# Minibinder variants against a bacterial Pleckstrin homology domain-containing protein

The target is a bacterial Pleckstrin homology domain-containing protein from Acetobacteraceae.

Target sequence: MLGKLLGAITGDAGQVRPEELGPRFQEALLPGEAVLAAFRTVRDGFALTDWRLLVTNRQGITGSKTEILSIPYRSIRRFAVEVGGTAELEEELKVWDHGGEPVTLGFRRGGGAAMAAQAVLAQRLRGA

Starting binder: MTAFEIALINGKRTLDALGAEVLTLETNEKEATVKAEFLFNGEDAELNASVKDGTLKLVLERH

Here is the predicted structure of the unmutated complex.
């Protein structure tokens, strides 16, 4: 059930160090912007920074087109995380800003990345 | 741990991360659900935690 909408990321993302995100992601950061947690698949990357969820998605055969989505924490009205027991294949974090369809982020099962992302998000929403 | 205990523990951990001052807490052990209402930066908010068929779902919504 991962037929995701525009801006959605499907896949089994794992947590990585911020420097492992691609150059298009690095170019999207503002001067002094801190990356608190970073995640990637083969084509996609996303991070929770000091003030926003930043999502990059490489498209095309060679990844020549990149979509960048920026969702400030203050704009987030709802988030949902689903993590399964041993039977779940993927874990998900969904984030809703103003109305419409959520951004859906899929994580590798069993690595704890979805709950790690949720924890950072909750902490940052506390300050927002 | 039971499904209810998983929902409760993870719900409470999320509330702690949020720094939430809980106003109400509703639980249903049979359904393995936990609902907390709290103030968050002066706004009403709620957290729903549940476990069904081995899947934990946590949903936060700001009002």
């Amino acid at each position: 059930m991962l037929g995701k909408l525009l801006g959605a990321i499907t896949g089994d993302a794992g947590q990585v160090r911020p420097e492992e995100l691609g150059p298009r992601f690095q170019e999207a950061l503002l001067p002094g912007e801190a990356v608190l947690a970073a995640f990637r698949t083969v084509r996609d990357g996303f991070a929770l920074t000091d003030w926003r969820l930043l999502v990059t998605n490489r498209q095309g055969i060679t990844g020549s087109k990149t979509e960048i989505l920026s969702i400030p924490y203050r704009s987030i009205r709802r988030f949902a995380v689903e993590v399964g027991g041993t039977a779940e294949l993927e874990e998900e974090l969904k984030v809703w800003d103003h109305g419409g369809e959520p951004v859906t982020l899929g994580f590798r099962r069993g690595g704890g990345a979805a709950m790690a992302a949720q924890a950072v998000l909750a902490q940052r929403l506390r300050g927002a | 741990m039971t499904a209810f205990e998983i929902a409760l523990i993870n719900g409470k951990r999320t509330l702690d991360a949020l720094g939430a001052e809980v106003l109400t807490l509703e639980t249903n052990e049979k359904e393995a659900t936990v609902k907390a209402e709290f103030l968050f930066n002066g706004e009403d908010a709620e957290l729903n935690a549940s476990v069904k068929d081995g899947t934990l779902k946590l949903v936060l919504e700001r009002h």

Every structure and effect here comes from a computed prediction of the interface, with nothing measured in a lab.

## The helix face and the pairing strand

The first variant makes the replacement A17D in the binder's helix, where alanine only grazes target A119, A122, Q123 and R126. The predicted effect is strongly positive. D17 rests against target A122 and Q123 and hydrogen-bonds to Q123, which probably anchors the helix, although binder R62 loses a hydrogen bond to target R77. This variant becomes the baseline.

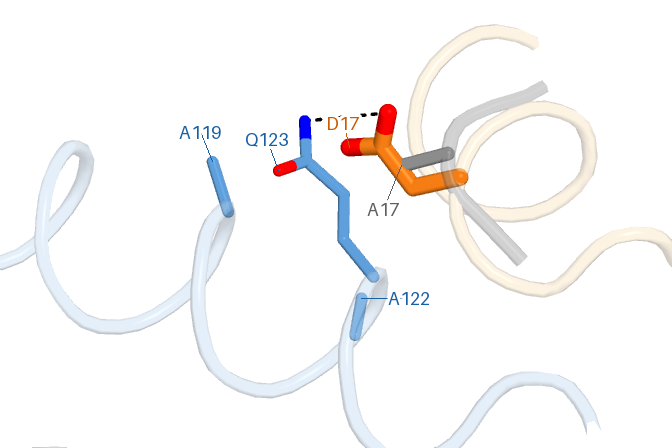
A17D beside target A119, A122 and Q123, with the old side chain gray, the new one orange and target residues blue. Here and below, any dashes link polar atoms that lie close in one sampled model; the text follows the consensus of the predictions, so the two can differ.

L58F alters the binder's fourth strand, which pairs with a target strand. The leucine shares a backbone hydrogen bond with target V81 and contacts V81 and M115. Computed binding goes down sharply. Phenylalanine keeps these contacts and also reaches target Q118, so the ring may be too bulky for the space between the target's strand and helix.

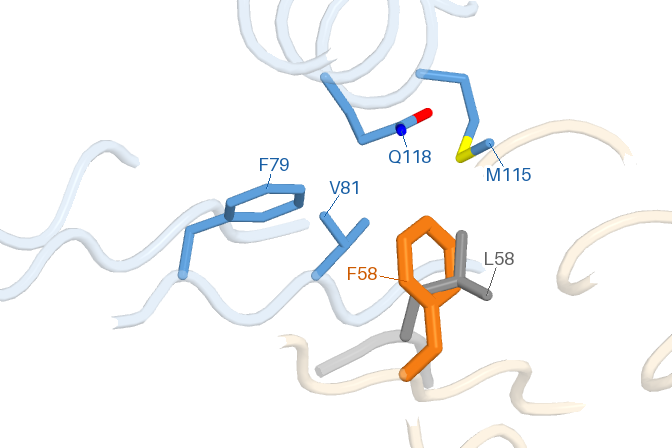
L58F with target F79, V81, M115 and Q118.

Further along, R62D replaces an arginine that bonds to the backbones of target I76 and R77 but lies against the like-charged R77. Predicted binding is essentially unchanged, and the baseline stays. Aspartate forms a salt bridge with R77, perhaps offset by the loss of those backbone bonds and of contacts from binder F40 and N41 to target R126 and A128.

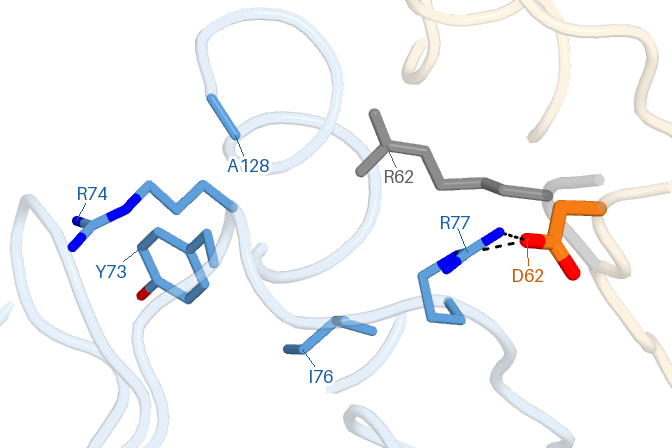
R62D with target Y73, R74, I76, R77 and A128.

On the helix, L18K puts a charge where leucine sits against target A122 and L125. The modelled interface deteriorates. K18 makes a backbone hydrogen bond with target R126, but the nonpolar contacts disappear and binder D17 loses its hold on target A122 and Q123. This patch seems to need a hydrophobic partner.

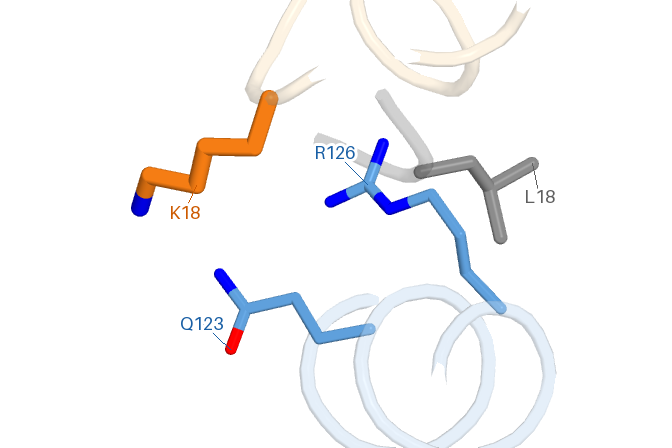
L18K with target Q123 and R126, the old binder superimposed on the new pose.

## Along the target strand, from R77 to the G85 loop

H63Q changes the binder's terminal residue, which only brushes target R77. Computed binding holds about level, so histidine stays. Q63 gains a backbone hydrogen bond to R77 while binder D17 loses its bond to target Q123, possibly an even trade.

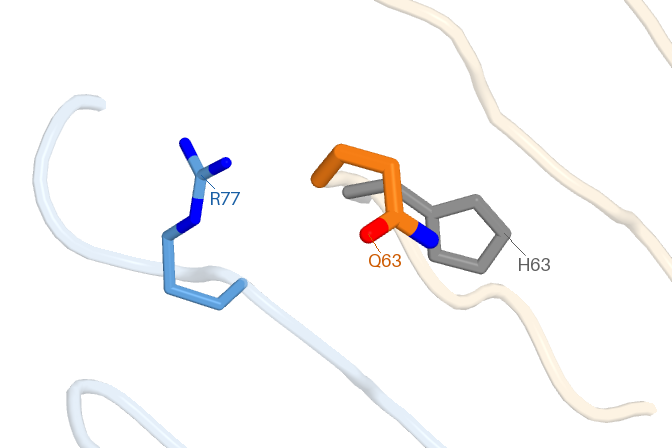
H63Q with target R77.

E43W, in the binder's third strand, replaces a glutamate that forms a salt bridge with target R77. The predicted effect is negative. Tryptophan finds no lasting contact with the target, which suggests that the charge pair is worth more here than a large aromatic surface.

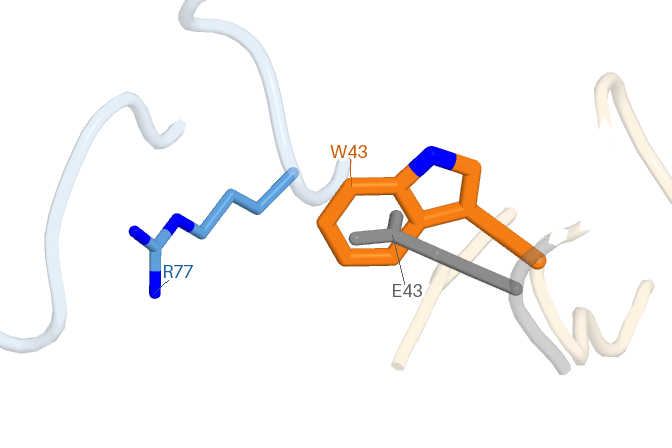
E43W with target R77.

K57E reverses a charge on the pairing strand, where the baseline's lysine has only marginal contact with target V81 and E82. Predicted binding is reduced. Glutamate is just as loosely engaged, and binder D17 loses its bond to target Q123. Repulsion from E82 is a plausible cause, since charges interact without touching.

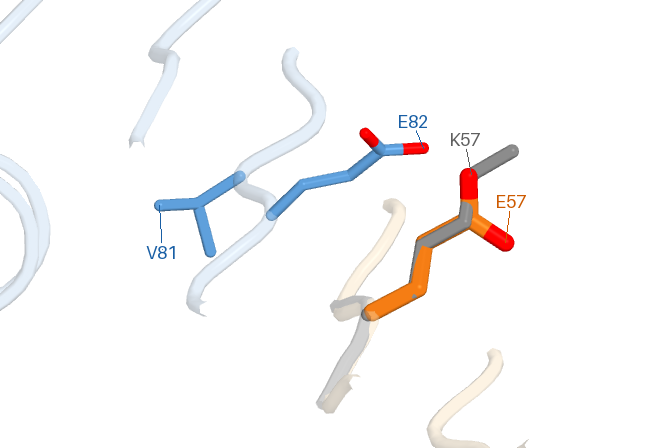
K57E with target V81 and E82.

G54L+L60F changes a loop glycine whose backbone bonds to target G85 and a strand leucine that pairs with and leans on target F79. The modelled interface deteriorates badly. Both backbone bonds survive and F60 additionally reaches target Q118 and A122, but binder D17 loses its contacts with A122 and Q123. The ring may displace the binder's helix, or the loop may need glycine; this variant cannot separate the two.

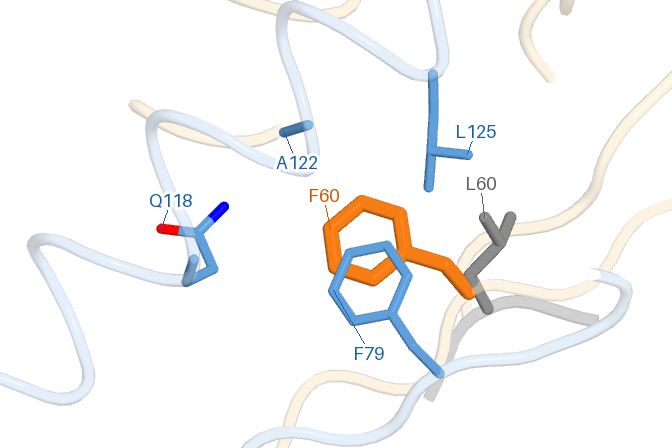
L60F with target F79, Q118, A122 and L125.

R62I returns to the arginine that lies against target R77 and bonds to the I76 and R77 backbones. Computed binding goes up markedly. Isoleucine keeps the backbone pairing and contact with R77, though the I76 bond goes, as does one from binder N41 to target A128. It likely relieves charge repulsion while its β-branched shape preserves the strand pairing that aspartate loses. R62I joins A17D in the baseline.

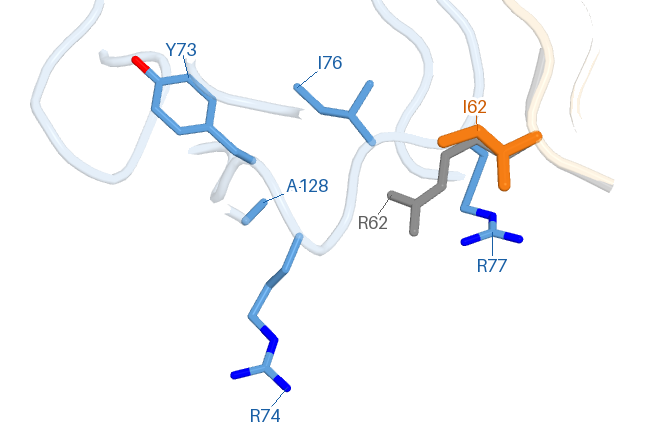
R62I with target Y73, R74, I76, R77 and A128.

N41L+I62W replaces that isoleucine beside target R77, along with a loop asparagine that skims target L125. The predicted effect is strongly negative. L41 remains peripheral, while W62 spreads across target I76, R77, F79 and L125. Binder E43 and H63 lose their bonds to R77, and D17 leaves target A122. Crowding by tryptophan is plausible, but N41L may share the cost.

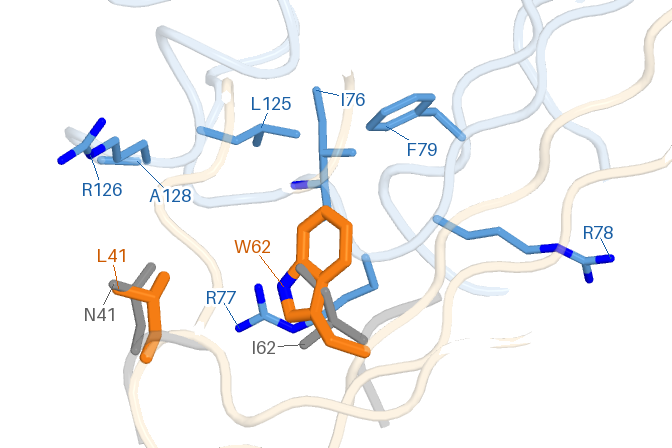
N41L+I62W with target I76, R77, R78, F79, L125, R126 and A128.

## The loops and the rim

G19A+G54N replaces two binder loop glycines, the first at the fringe of target R126 and the second bonded to the backbone of target G85. Predicted binding is greatly reduced. Those contacts persist, but others shift: binder N10, T14 and E61 gain interactions, while D17 and V59 lose some. Glycine allows backbone angles that most residues resist, so either replacement might strain a loop.

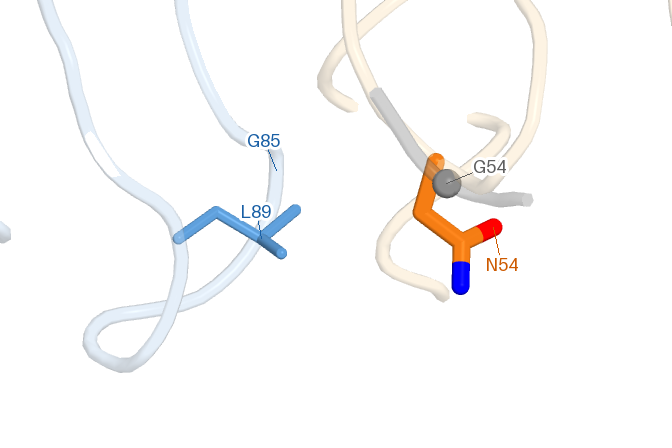
G54N with target G85 and L89.

D16H changes a helix aspartate that lies just within reach of target R126. Computed binding goes down. Histidine has equally little contact, so the contacts do not explain the result, though a longer-range attraction to the arginine may be lost.

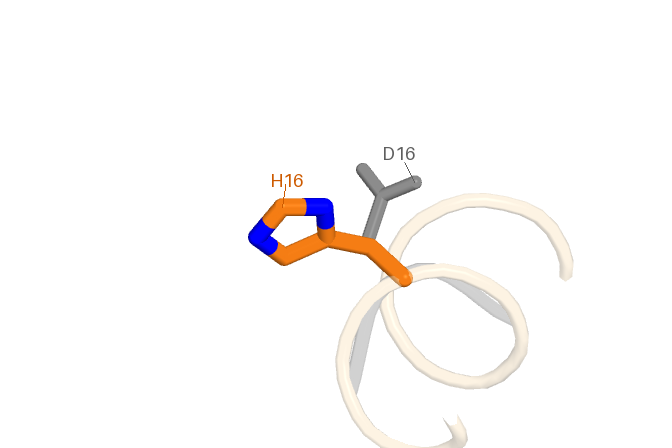
D16H, with no target residue near enough to draw.

D53E lengthens an acidic loop residue that lightly touches target G85 and T86. The predicted effect is neutral, and the baseline keeps aspartate. Glutamate only brushes G85, consistent with an unchanged charge at the edge of the interface.

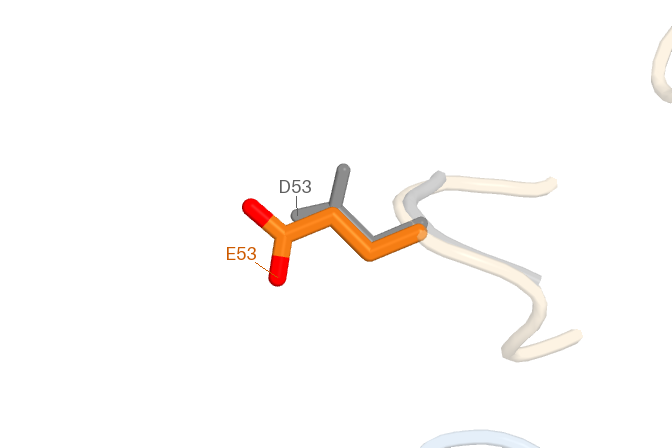
D53E, with no target residue in drawing range.

## The nonpolar side of the pairing strand

F40L+L60V shrinks two binder residues: F40, on the second strand against target L125 and R126, and L60, paired with target F79. The modelled interface improves, and both replacements enter the baseline. V60 keeps its backbone bond and contact with F79. L40 largely withdraws from the target, while neighboring N41 now hydrogen-bonds to the backbones of target L125 and G127. Smaller side chains may let that loop settle closer, but neither replacement can be credited alone.

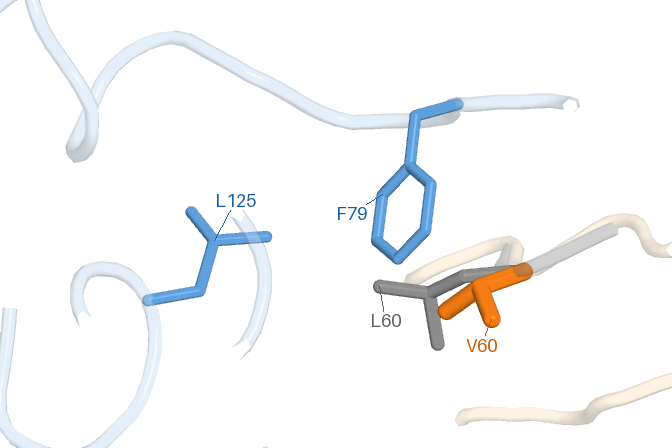
L60V with target F79 and L125.

D16N+L58V removes the binder's charge near target R126 and shortens the leucine whose backbone pairs with target V81. Predicted binding is about the same, so neither is carried forward. N16 stays marginal, and V58 keeps the pairing while nestling against V81. Binder L18 gains contact with target F79, and N41 loses its close fit against target G127. Both replacements appear tolerated, unless their effects cancel.

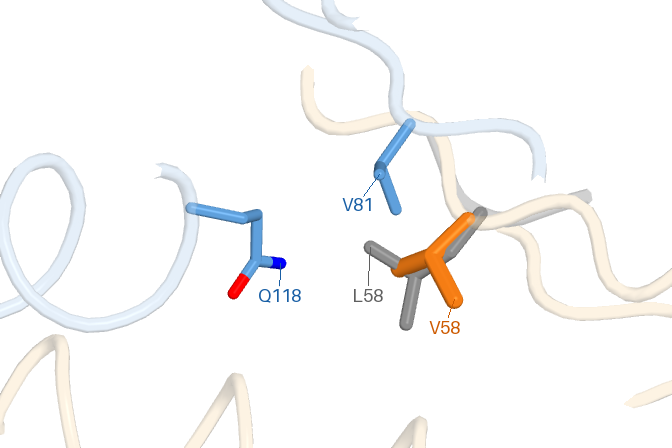
L58V with target V81 and Q118.

L56F+I62Y places aromatic rings at both ends of the pairing strand, where leucine and isoleucine each make backbone and side-chain contact, with target V83 and R77 respectively. Computed binding goes down steeply. F56 retains only its backbone bond, whereas Y62 still touches R77 but no longer pairs with it. Binder D17 and L18 also lose contacts with the target helix. Either ring, or both, may push the binder out of position.

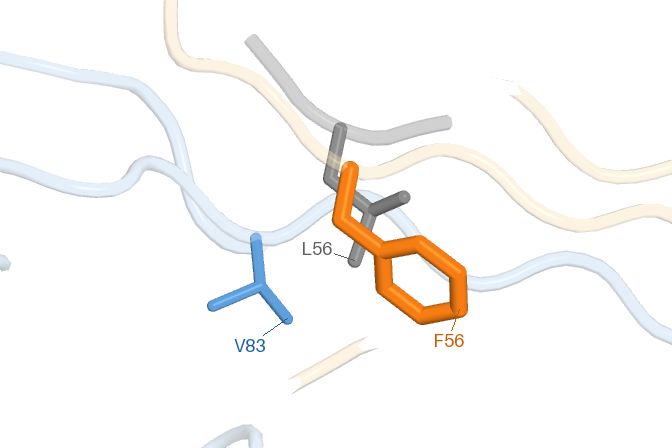
L56F with target V83.

## The interface as a whole

The best design carries A17D+F40L+L60V+R62I. Its predicted binding is greatly improved over the start, and its interface is modelled with confidence.

Final binder: MTAFEIALINGKRTLDDLGAEVLTLETNEKEATVKAEFLLNGEDAELNASVKDGTLKLVVEIH

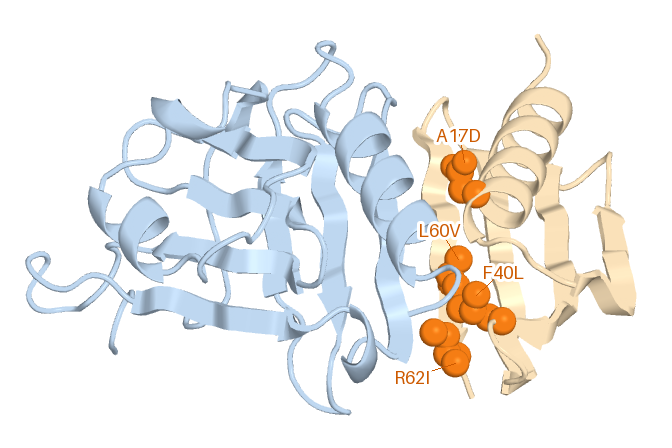
The final complex, with the target pale blue, the binder pale orange and side chains that differ from the start as orange spheres.

The predictions favor a binder that extends the target's sheet, with backbone bonds from binder positions 54, 56, 58, 60 and 62 to target G85, V83, V81, F79 and R77. Modest aliphatic side chains suit this strand: leucine at 56, leucine or possibly valine at 58, valine at 60 (tested together with L40) and isoleucine at 62.

Against the target helix, they favor binder D17 hydrogen-bonded to Q123 and a hydrophobic L18 on A122 and L125, with binder T14 and N41 adding hydrogen bonds nearby. Charges are best kept complementary, with binder E43 facing target R77, E61 facing R78 and K57 near E82.

The predictions disfavor lysine at binder position 18, histidine at 16, tryptophan at 43 and glutamate at 57. Every variant with an aromatic residue at 56, 58, 60 or 62 fares much worse, though only L58F isolates that effect. Glycines 19 and 54 are safest retained, with the caveat that they are only ever replaced in double variants.